# Mutations in a minibinder against ribosome hibernation promoting factor

The target was ribosome hibernation promoting factor.

Target sequence: MQINLTGHHVDITEPLRGYVDTKFARLERHLDHVINAHVILSVEKLRQKAEATLLINGTSVFADAVHEDMYAAIDGLVDKLDRQVIKYKEKRQSYRGGKGVTESDSDDESLAN

Starting minibinder sequence: MSEIERYLRSLTVRQLENEMRRLKMDAKNTFSDDGREYYIQVFYMARRVAREKKVENGLGPNQ

Structure prediction before any mutation:
């Protein structure tokens, strides 16, 4: 995954860049095919904002988060992206499912008792 | 070798000591558990690199 990190009135230090890279690398574990991430960190008075657009196989996923603490804003951003990515992945697996996900075997055993 | 470790190795001992102080302050002030843990890891990495640089300077060419 290629991450384009931009700061608007935010000093992008190497530790901050490293934190963004680390959090997005964990996000990448759930993805088969993410090409680009465009991340914008910004400050307006007492508000720290983190925004990102992910390009996943021709689909764009967008999220943002705001906090007084930039690291917490980044955490919130990644949490939102992670939820959207999981839903995207489940939808594609369900649609593609020649085998399908079936709870029937487990449910049948539960009901039998 | 991580990118952050490569960055730290590019610094002088004095710069590493300044970075360590800043990292400790940032870890203290964040509300993010993950952020605090990350900065603590970078702090210990910076300390390790500083020790290695002091040993390198002290060994000299005739080891």
């Amino acid at each position: 995954m290629q991450i384009n990190l931009t700061g608007h009135h935010v000093d992008i230090t190497e530790p901050l860049r490293g934190y963004v890279d680390t959090k997005f690398a964990r996000l990448e574990r759930h993805l088969d095919h993410v090409i680009n991430a465009h991340v914008i960190l910004s400050v307006e008075k007492l508000r720290q904002k983190a925004e990102a657009t992910l390009l996943i196989n021709g689909t764009s996923v967008f999220a943002d988060a705001v906090h007084e603490d930039m690291y917490a804003a980044i955490d919130g951003l990644v949490d939102k992206l992670d939820r959207q990515v999981i839903k995207y992945k489940e939808k594609r697996q369900s649609y593609r499912g020649g085998k399908g996900v079936t709870e029937s075997d487990s449910d049948d055993e539960s009901l039998a008792n | 070798m991580s990118e952050i470790e490569r960055y730290l190795r590019s610094l002088t001992v004095r710069q590493l000591e300044n970075e360590m102080r800043r990292l400790k302050m940032d870890a203290k002030n964040t509300f993010s558990d993950d952020g605090r843990e990350y900065y603590i890891q970078v702090f210990y990495m910076a300390r390790r690199v500083a020790r290695e640089k002091k040993v390198e300077n002290g060994l000299g060419p005739n080891q």

All structures and binding outcomes described here were computed, and none was measured in an experiment.

## Trial 1: Y38->M

Y38->M, in the binder's third helix, sent computed binding sharply down from that of the starting design, the first incumbent. The tyrosine had rested against target P15, G18 and Y19 and formed a hydrogen bond to the backbone of P15. The variant could not be placed reliably on the target, so its contacts were unknown. Glycine has no side chain, and target G18 probably left a shallow patch of helix that a broad ring could cover better than a thin, flexible methionine.

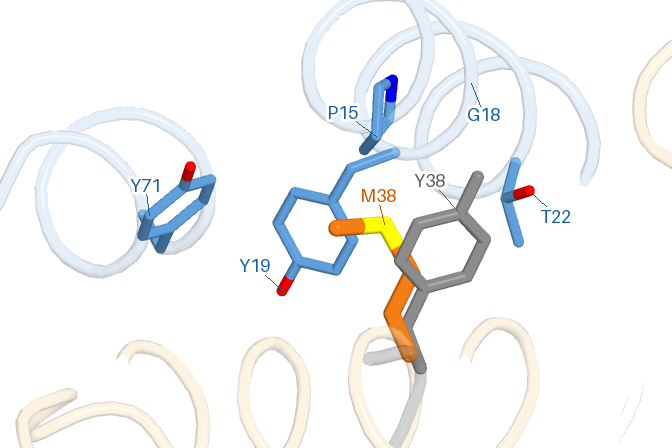
Y38->M overlaid on the incumbent's pose, with the old side chain in gray, the new one in orange, and target P15, G18, Y19, T22 and Y71 in blue. Dashes in these pictures mark polar contacts in a single prediction; the description keeps to bonds found in a majority of the models.

## Trial 2: L23->I and D26->Y

Together, L23->I and D26->Y in the second helix were predicted to impair binding. Binder L23 had leaned on target P15, while binder D26 had only grazed target Y71. No dependable bound arrangement emerged for the variant. Isoleucine branches closer to the backbone than leucine and may have fitted the proline less well, or the tyrosine may have crowded the interface, but the two effects could not be separated.

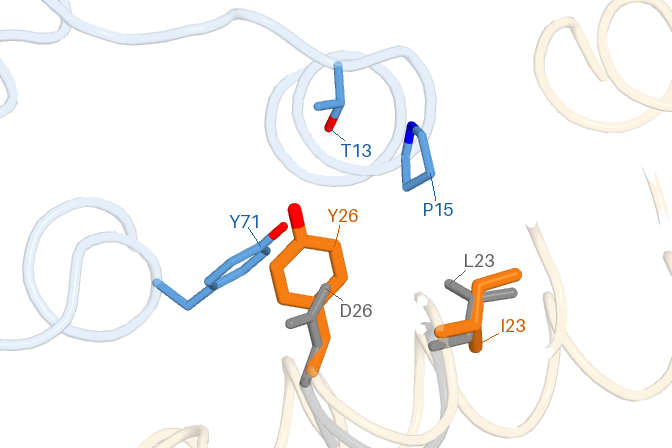
L23->I and D26->Y beside target T13, P15 and Y71.

## Trial 3: S32->R

The predicted effect of S32->R, in the loop between the second and third helices, was negative. The serine had been tucked against target Y71, with hydrogen bonds to target Y19 and D75. Arginine can pair with an aspartate in principle, but this variant's position on the target was uncertain. A likely explanation was that these partners lay at the right distance for a short side chain and too close for a long one.

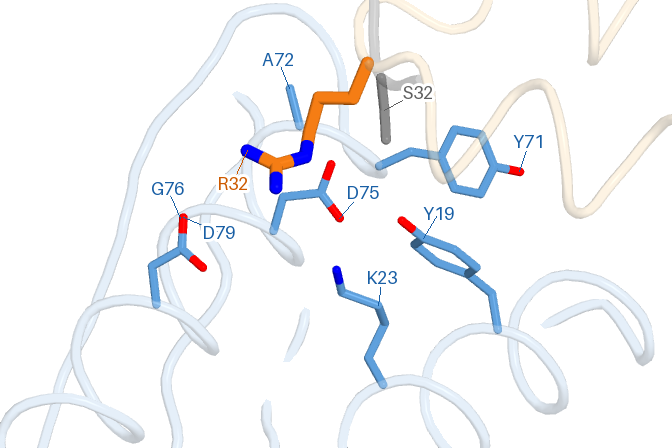
S32->R overlaid on the incumbent's pose, among target residues including Y19, Y71, A72 and D75.

## Trial 4: D34->M

Computed binding went down with D34->M, near the start of the third helix. The aspartate had touched target Y19 and formed a salt bridge with target K23, although it also sat near the like charge of target D75. Methionine removed the charge behind both the attraction and the repulsion, and the resulting model was too uncertain to interpret. The outcome suggested that the salt bridge was worth more than the repulsion cost.

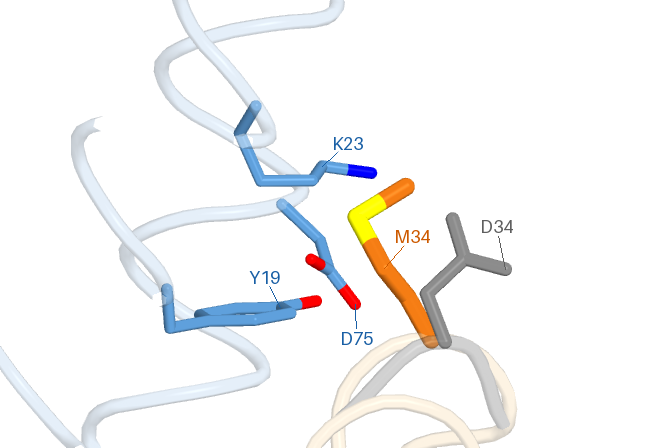
D34->M on the incumbent's pose, next to target Y19, K23 and D75.

## Trial 5: D34->F and G35->Y

The neighboring mutations D34->F and G35->Y were expected to reduce affinity greatly. In the incumbent, the backbone of binder G35 had come close enough to hydrogen-bond with target Y19. Such a close approach usually leaves little room for a side chain, so a tyrosine there may have held the proteins apart. Phenylalanine at binder position 34 also could not form the salt bridge to target K23. With no trustworthy model of the complex, either mutation could have been responsible.

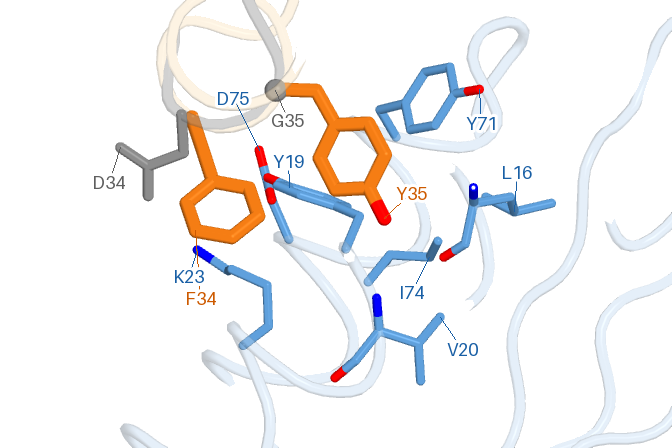
D34->F and G35->Y superimposed on the incumbent's pose, with target residues including Y19, K23, Y71 and D75.

## Trial 6: I4->V and Y38->I

Pairing I4->V in the first helix with Y38->I had a strongly negative predicted effect. Binder I4 had lain against target E14 and P15, and valine offered a shorter reach toward them. Isoleucine at binder position 38 had neither a ring to spread across target G18 and Y19 nor a side-chain donor for the backbone of P15. The variant had no reliable placement, and the loss echoed trial 1, although the valine may have contributed.

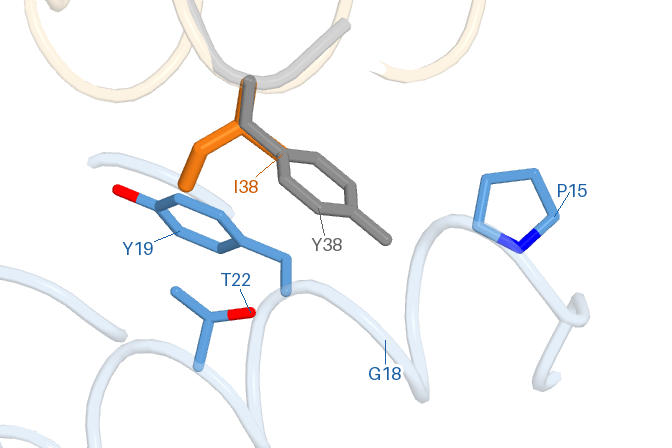
Y38->I on the incumbent's pose, facing target P15, G18, Y19 and T22.

## Trial 7: E19->V

E19->V, in the binder's second helix, was expected to hurt binding. The glutamate had only brushed target P15, and the variant's binding mode was unresolved, so the contacts did not explain the result. Valine's low preference for helices was one possible cause.

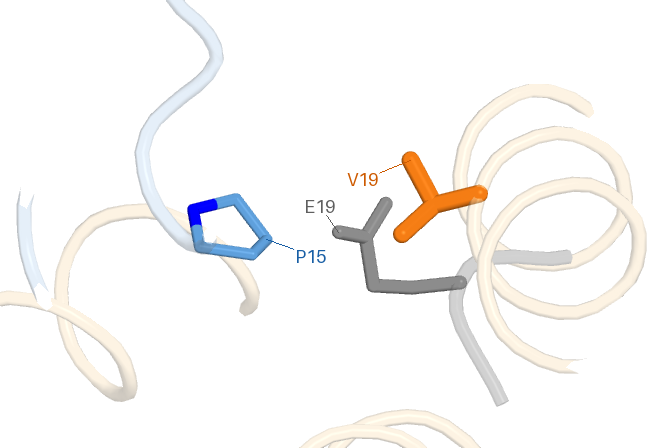
The binder's E19->V mutation near target P15.

## Trial 8: T30->R and G35->F

Computed binding fell steeply when T30->R in the loop was combined with G35->F. Binder T30 had made a hydrogen bond to target D69, and binder G35 had made its backbone bond to target Y19. The prediction did not settle on a bound position for the variant. Both trials that put an aromatic ring at position 35 had now given large predicted losses, consistent with a lack of space, but each had carried a second mutation.

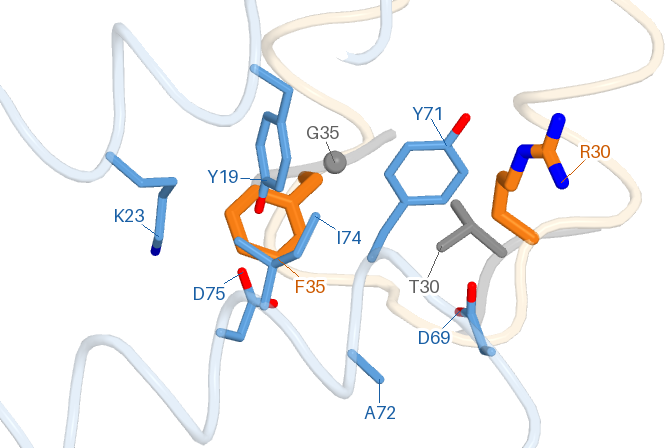
T30->R and G35->F overlaid on the incumbent's pose, with target residues including Y19, D69, Y71 and D75.

## Trial 9: F31->M and S32->A

The loop mutations F31->M and S32->A were predicted to impair binding severely. Binder F31 had bonded to target D69 through its backbone, which methionine could in principle also do. Alanine, however, lacked the serine hydroxyl suited to hydrogen bonding with target Y19 and D75. Read alongside trial 3, this suggested that position 32 needed to be both small and polar. The modelled complex was unreliable, though, and losing the phenylalanine ring may also have mattered.

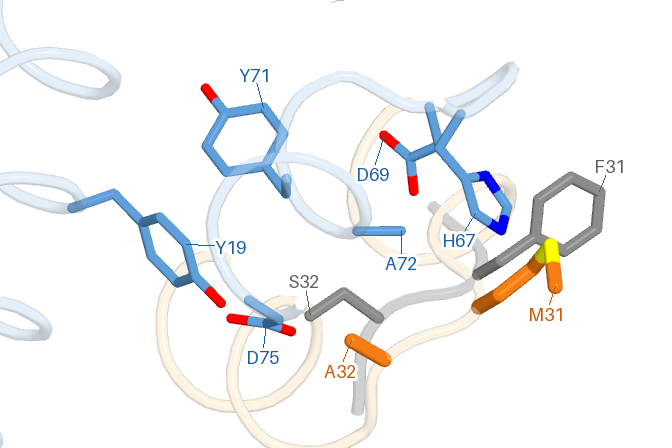
F31->M and S32->A near target Y19, H67, D69, Y71, A72 and D75.

## Trial 10: F31->K and Y38->W

With F31->K and Y38->W, computed binding went down, and the starting design remained the incumbent. Lysine replaced a hydrophobic ring with a flexible, charged chain in the loop that met target D69. Tryptophan enlarged the ring facing target P15, G18 and Y19 while retaining a hydrogen-bond donor. The variant could not be positioned with confidence, and this trial alone could not assign the loss to either mutation.

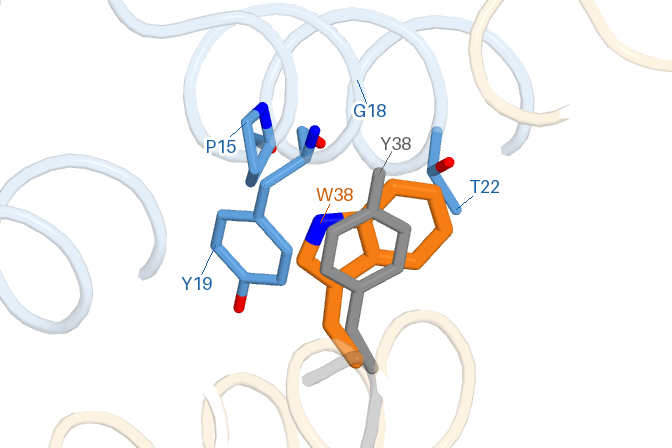
Y38->W superimposed on the incumbent's pose, beside target P15, G18, Y19 and T22.

## Trial 11: E3->R and Y38->W

E3->R in the first helix, combined with Y38->W, was predicted to improve binding greatly, and both mutations passed into a new incumbent. Binder W38 kept the hydrogen bond to the backbone of target P15 and lay across G18 and Y19, though it no longer packed against P15 itself. Its larger ring plausibly covered the shallow patch better. Binder E3 had made no consistent contact, whereas R3 lay against target R17 despite their like charges.

Because Y38->W appeared in both this trial and the previous one, the contrast pointed toward F31->K as the likelier liability there. A mutation in an unfavorable pair need not be unfavorable itself.

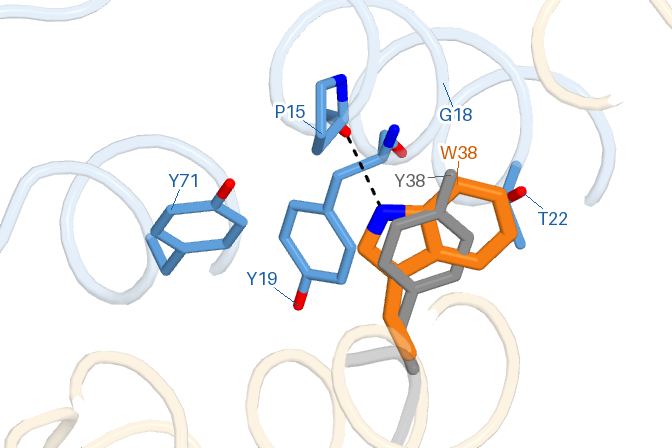
Y38->W with target P15, G18, Y19, T22 and Y71.

## Trial 12: Y7->W and Q41->Y

Adding Y7->W in the first helix and Q41->Y in the third had a positive predicted effect, and both were carried forward. Binder Y7 had rested on target E14 alone, while W7 extended to P15 as well. Proline's ring offers a nonpolar face that often suits aromatic side chains. Binder position 41 made no lasting contact with the target before or after, so the tryptophan supplied the more visible explanation, although it was not tested alone.

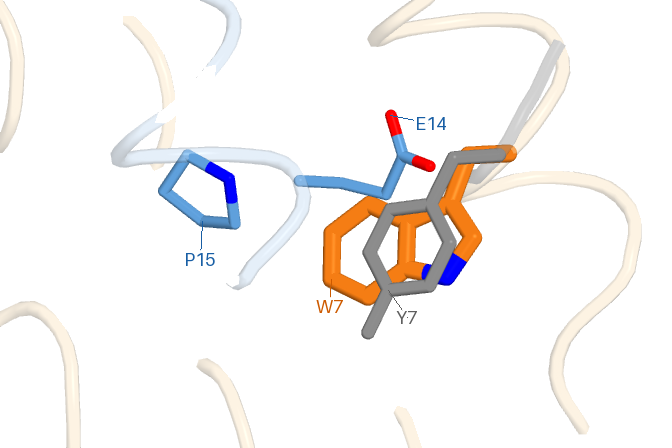
Y7->W beside target E14 and P15.

## Trial 13: Y39->L

Computed binding rose sharply with Y39->L in the third helix, and this variant became the incumbent. Binder Y39 had both touched target Y71 and hydrogen-bonded to it, whereas L39 kept only the packing. The contacts alone therefore did not account for the gain. Perhaps the smaller leucine let the helix seat more comfortably, or avoided the cost of burying a hydroxyl. An interface hydrogen bond replaces bonds to water, so its net value can be small.

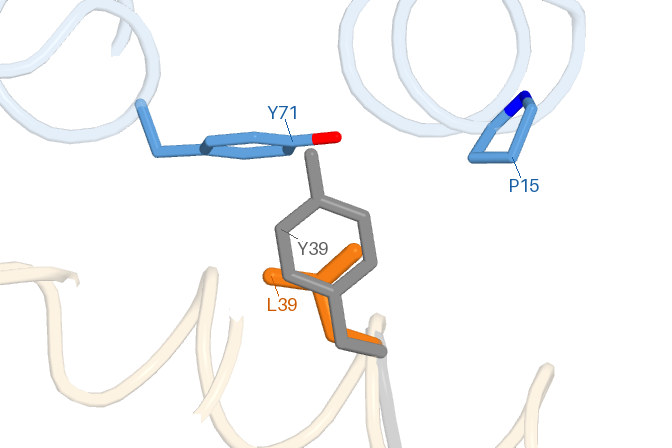
Y39->L near target P15 and Y71.

## Trial 14: W38->L and L39->I

W38->L together with L39->I was expected to reduce affinity, and neither was kept. Binder L38 still reached target Y19 but lost the contact with G18 and the hydrogen bond to the backbone of P15. Binder I39 stayed against target Y71. Farther away, binder I4 came off target E14 and P15, suggesting a shift in how the binder sat. The result fitted a preference for an aromatic donor at position 38, though the isoleucine may have shared the blame.

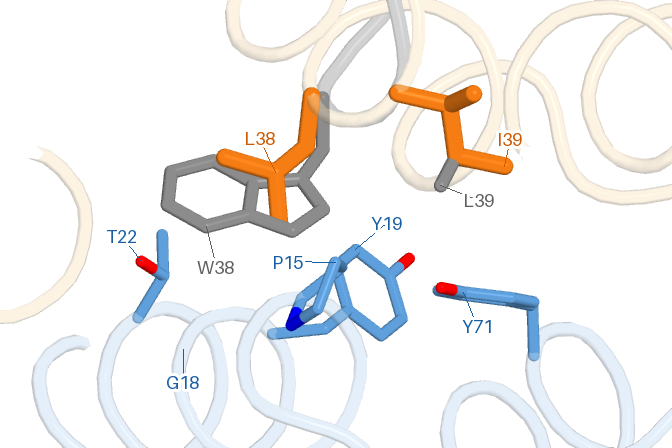
W38->L and L39->I facing target P15, G18, Y19, T22 and Y71.

## Trial 15: R3->Y and T30->S

The predicted effect of R3->Y with T30->S was negative, so the incumbent stood. In that incumbent, binder R3 formed a salt bridge with target E14 as well as lying against R17. The tyrosine touched both residues but exchanged the salt bridge for a hydrogen bond, and binder I4 lost its contact with target P15. Binder S30 preserved the hydrogen bond to target D69. The ring may have displaced the first helix, or losing threonine's methyl group may have loosened the loop.

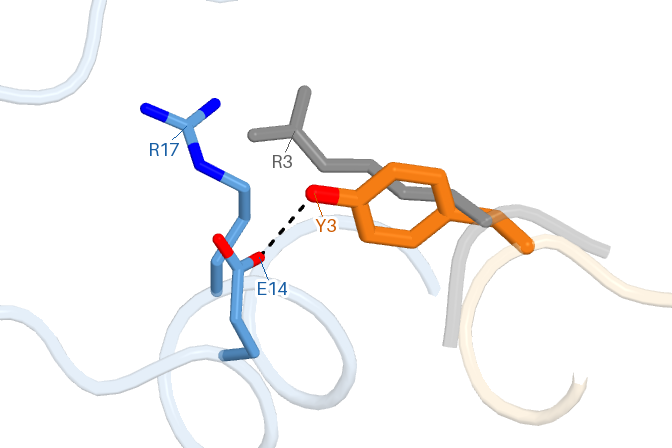
R3->Y next to target E14 and R17.

## Trial 16: R3->E

R3->E, which restored the starting residue, left computed binding essentially unchanged, and the incumbent was retained. The glutamate had no persistent contact with the target, so the salt bridge to target E14 disappeared along with the packing and likely repulsion at target R17. These effects may have cancelled, or each may have been weak. Since arginine added little in this background, Y38->W was probably the main source of the gain in trial 11.

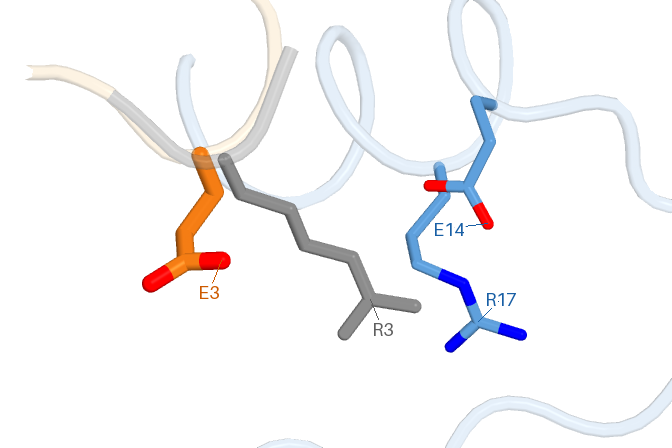
R3->E with target E14 and R17.

## The overall best design

The incumbent from trial 13 ranked best, carrying E3->R, Y7->W, Y38->W, Y39->L and Q41->Y. Its computed binding was far better than the starting design's, and its interface was predicted with confidence.

Final sequence: MSRIERWLRSLTVRQLENEMRRLKMDAKNTFSDDGREWLIYVFYMARRVAREKKVENGLGPNQ

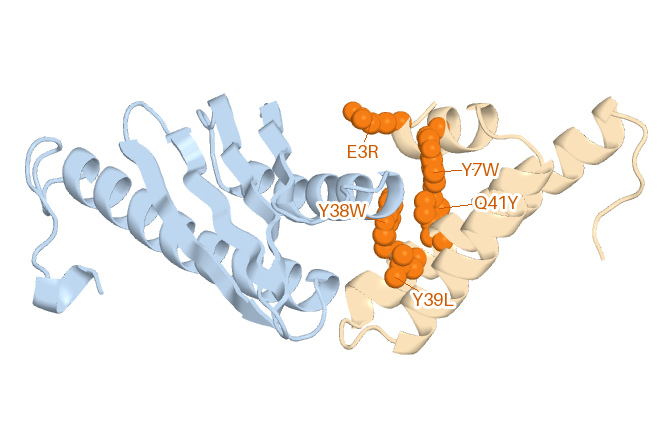
The whole final complex, with the target in pale blue, the binder in pale orange, and side chains that differ from the start as orange spheres.

## What this target wants from a binder

The predictions favored an interface centered on the binder's third helix and the loop before it. At binder position 38, they favored a broad aromatic side chain with a hydrogen-bond donor, most likely tryptophan, covering target G18 and Y19 and bonding to the backbone of P15. At position 39, compact, nonpolar leucine against target Y71 was strongly preferred to tyrosine. The best design also kept glycine at 35, close to target Y19, and aspartate at 34, paired with target K23 and R26.

In the loop, the predictions favored a small hydroxyl side chain at position 32 for target Y19 and D75. Binder T30 and the backbone of F31 held target D69, and F31 also rested on target H67 in the final model, although neither position was varied alone. Binder I4, W7 and L23 supplied nonpolar surface around target P15, while position 3 accepted either charge.

The predictions disfavored nonaromatic side chains at 38, arginine at 32, removal of the charge at 34, and valine at binder position 19. On the weaker evidence of paired mutations, they also argued against bulky rings at 35, alanine at 32 and replacement of the phenylalanine at 31.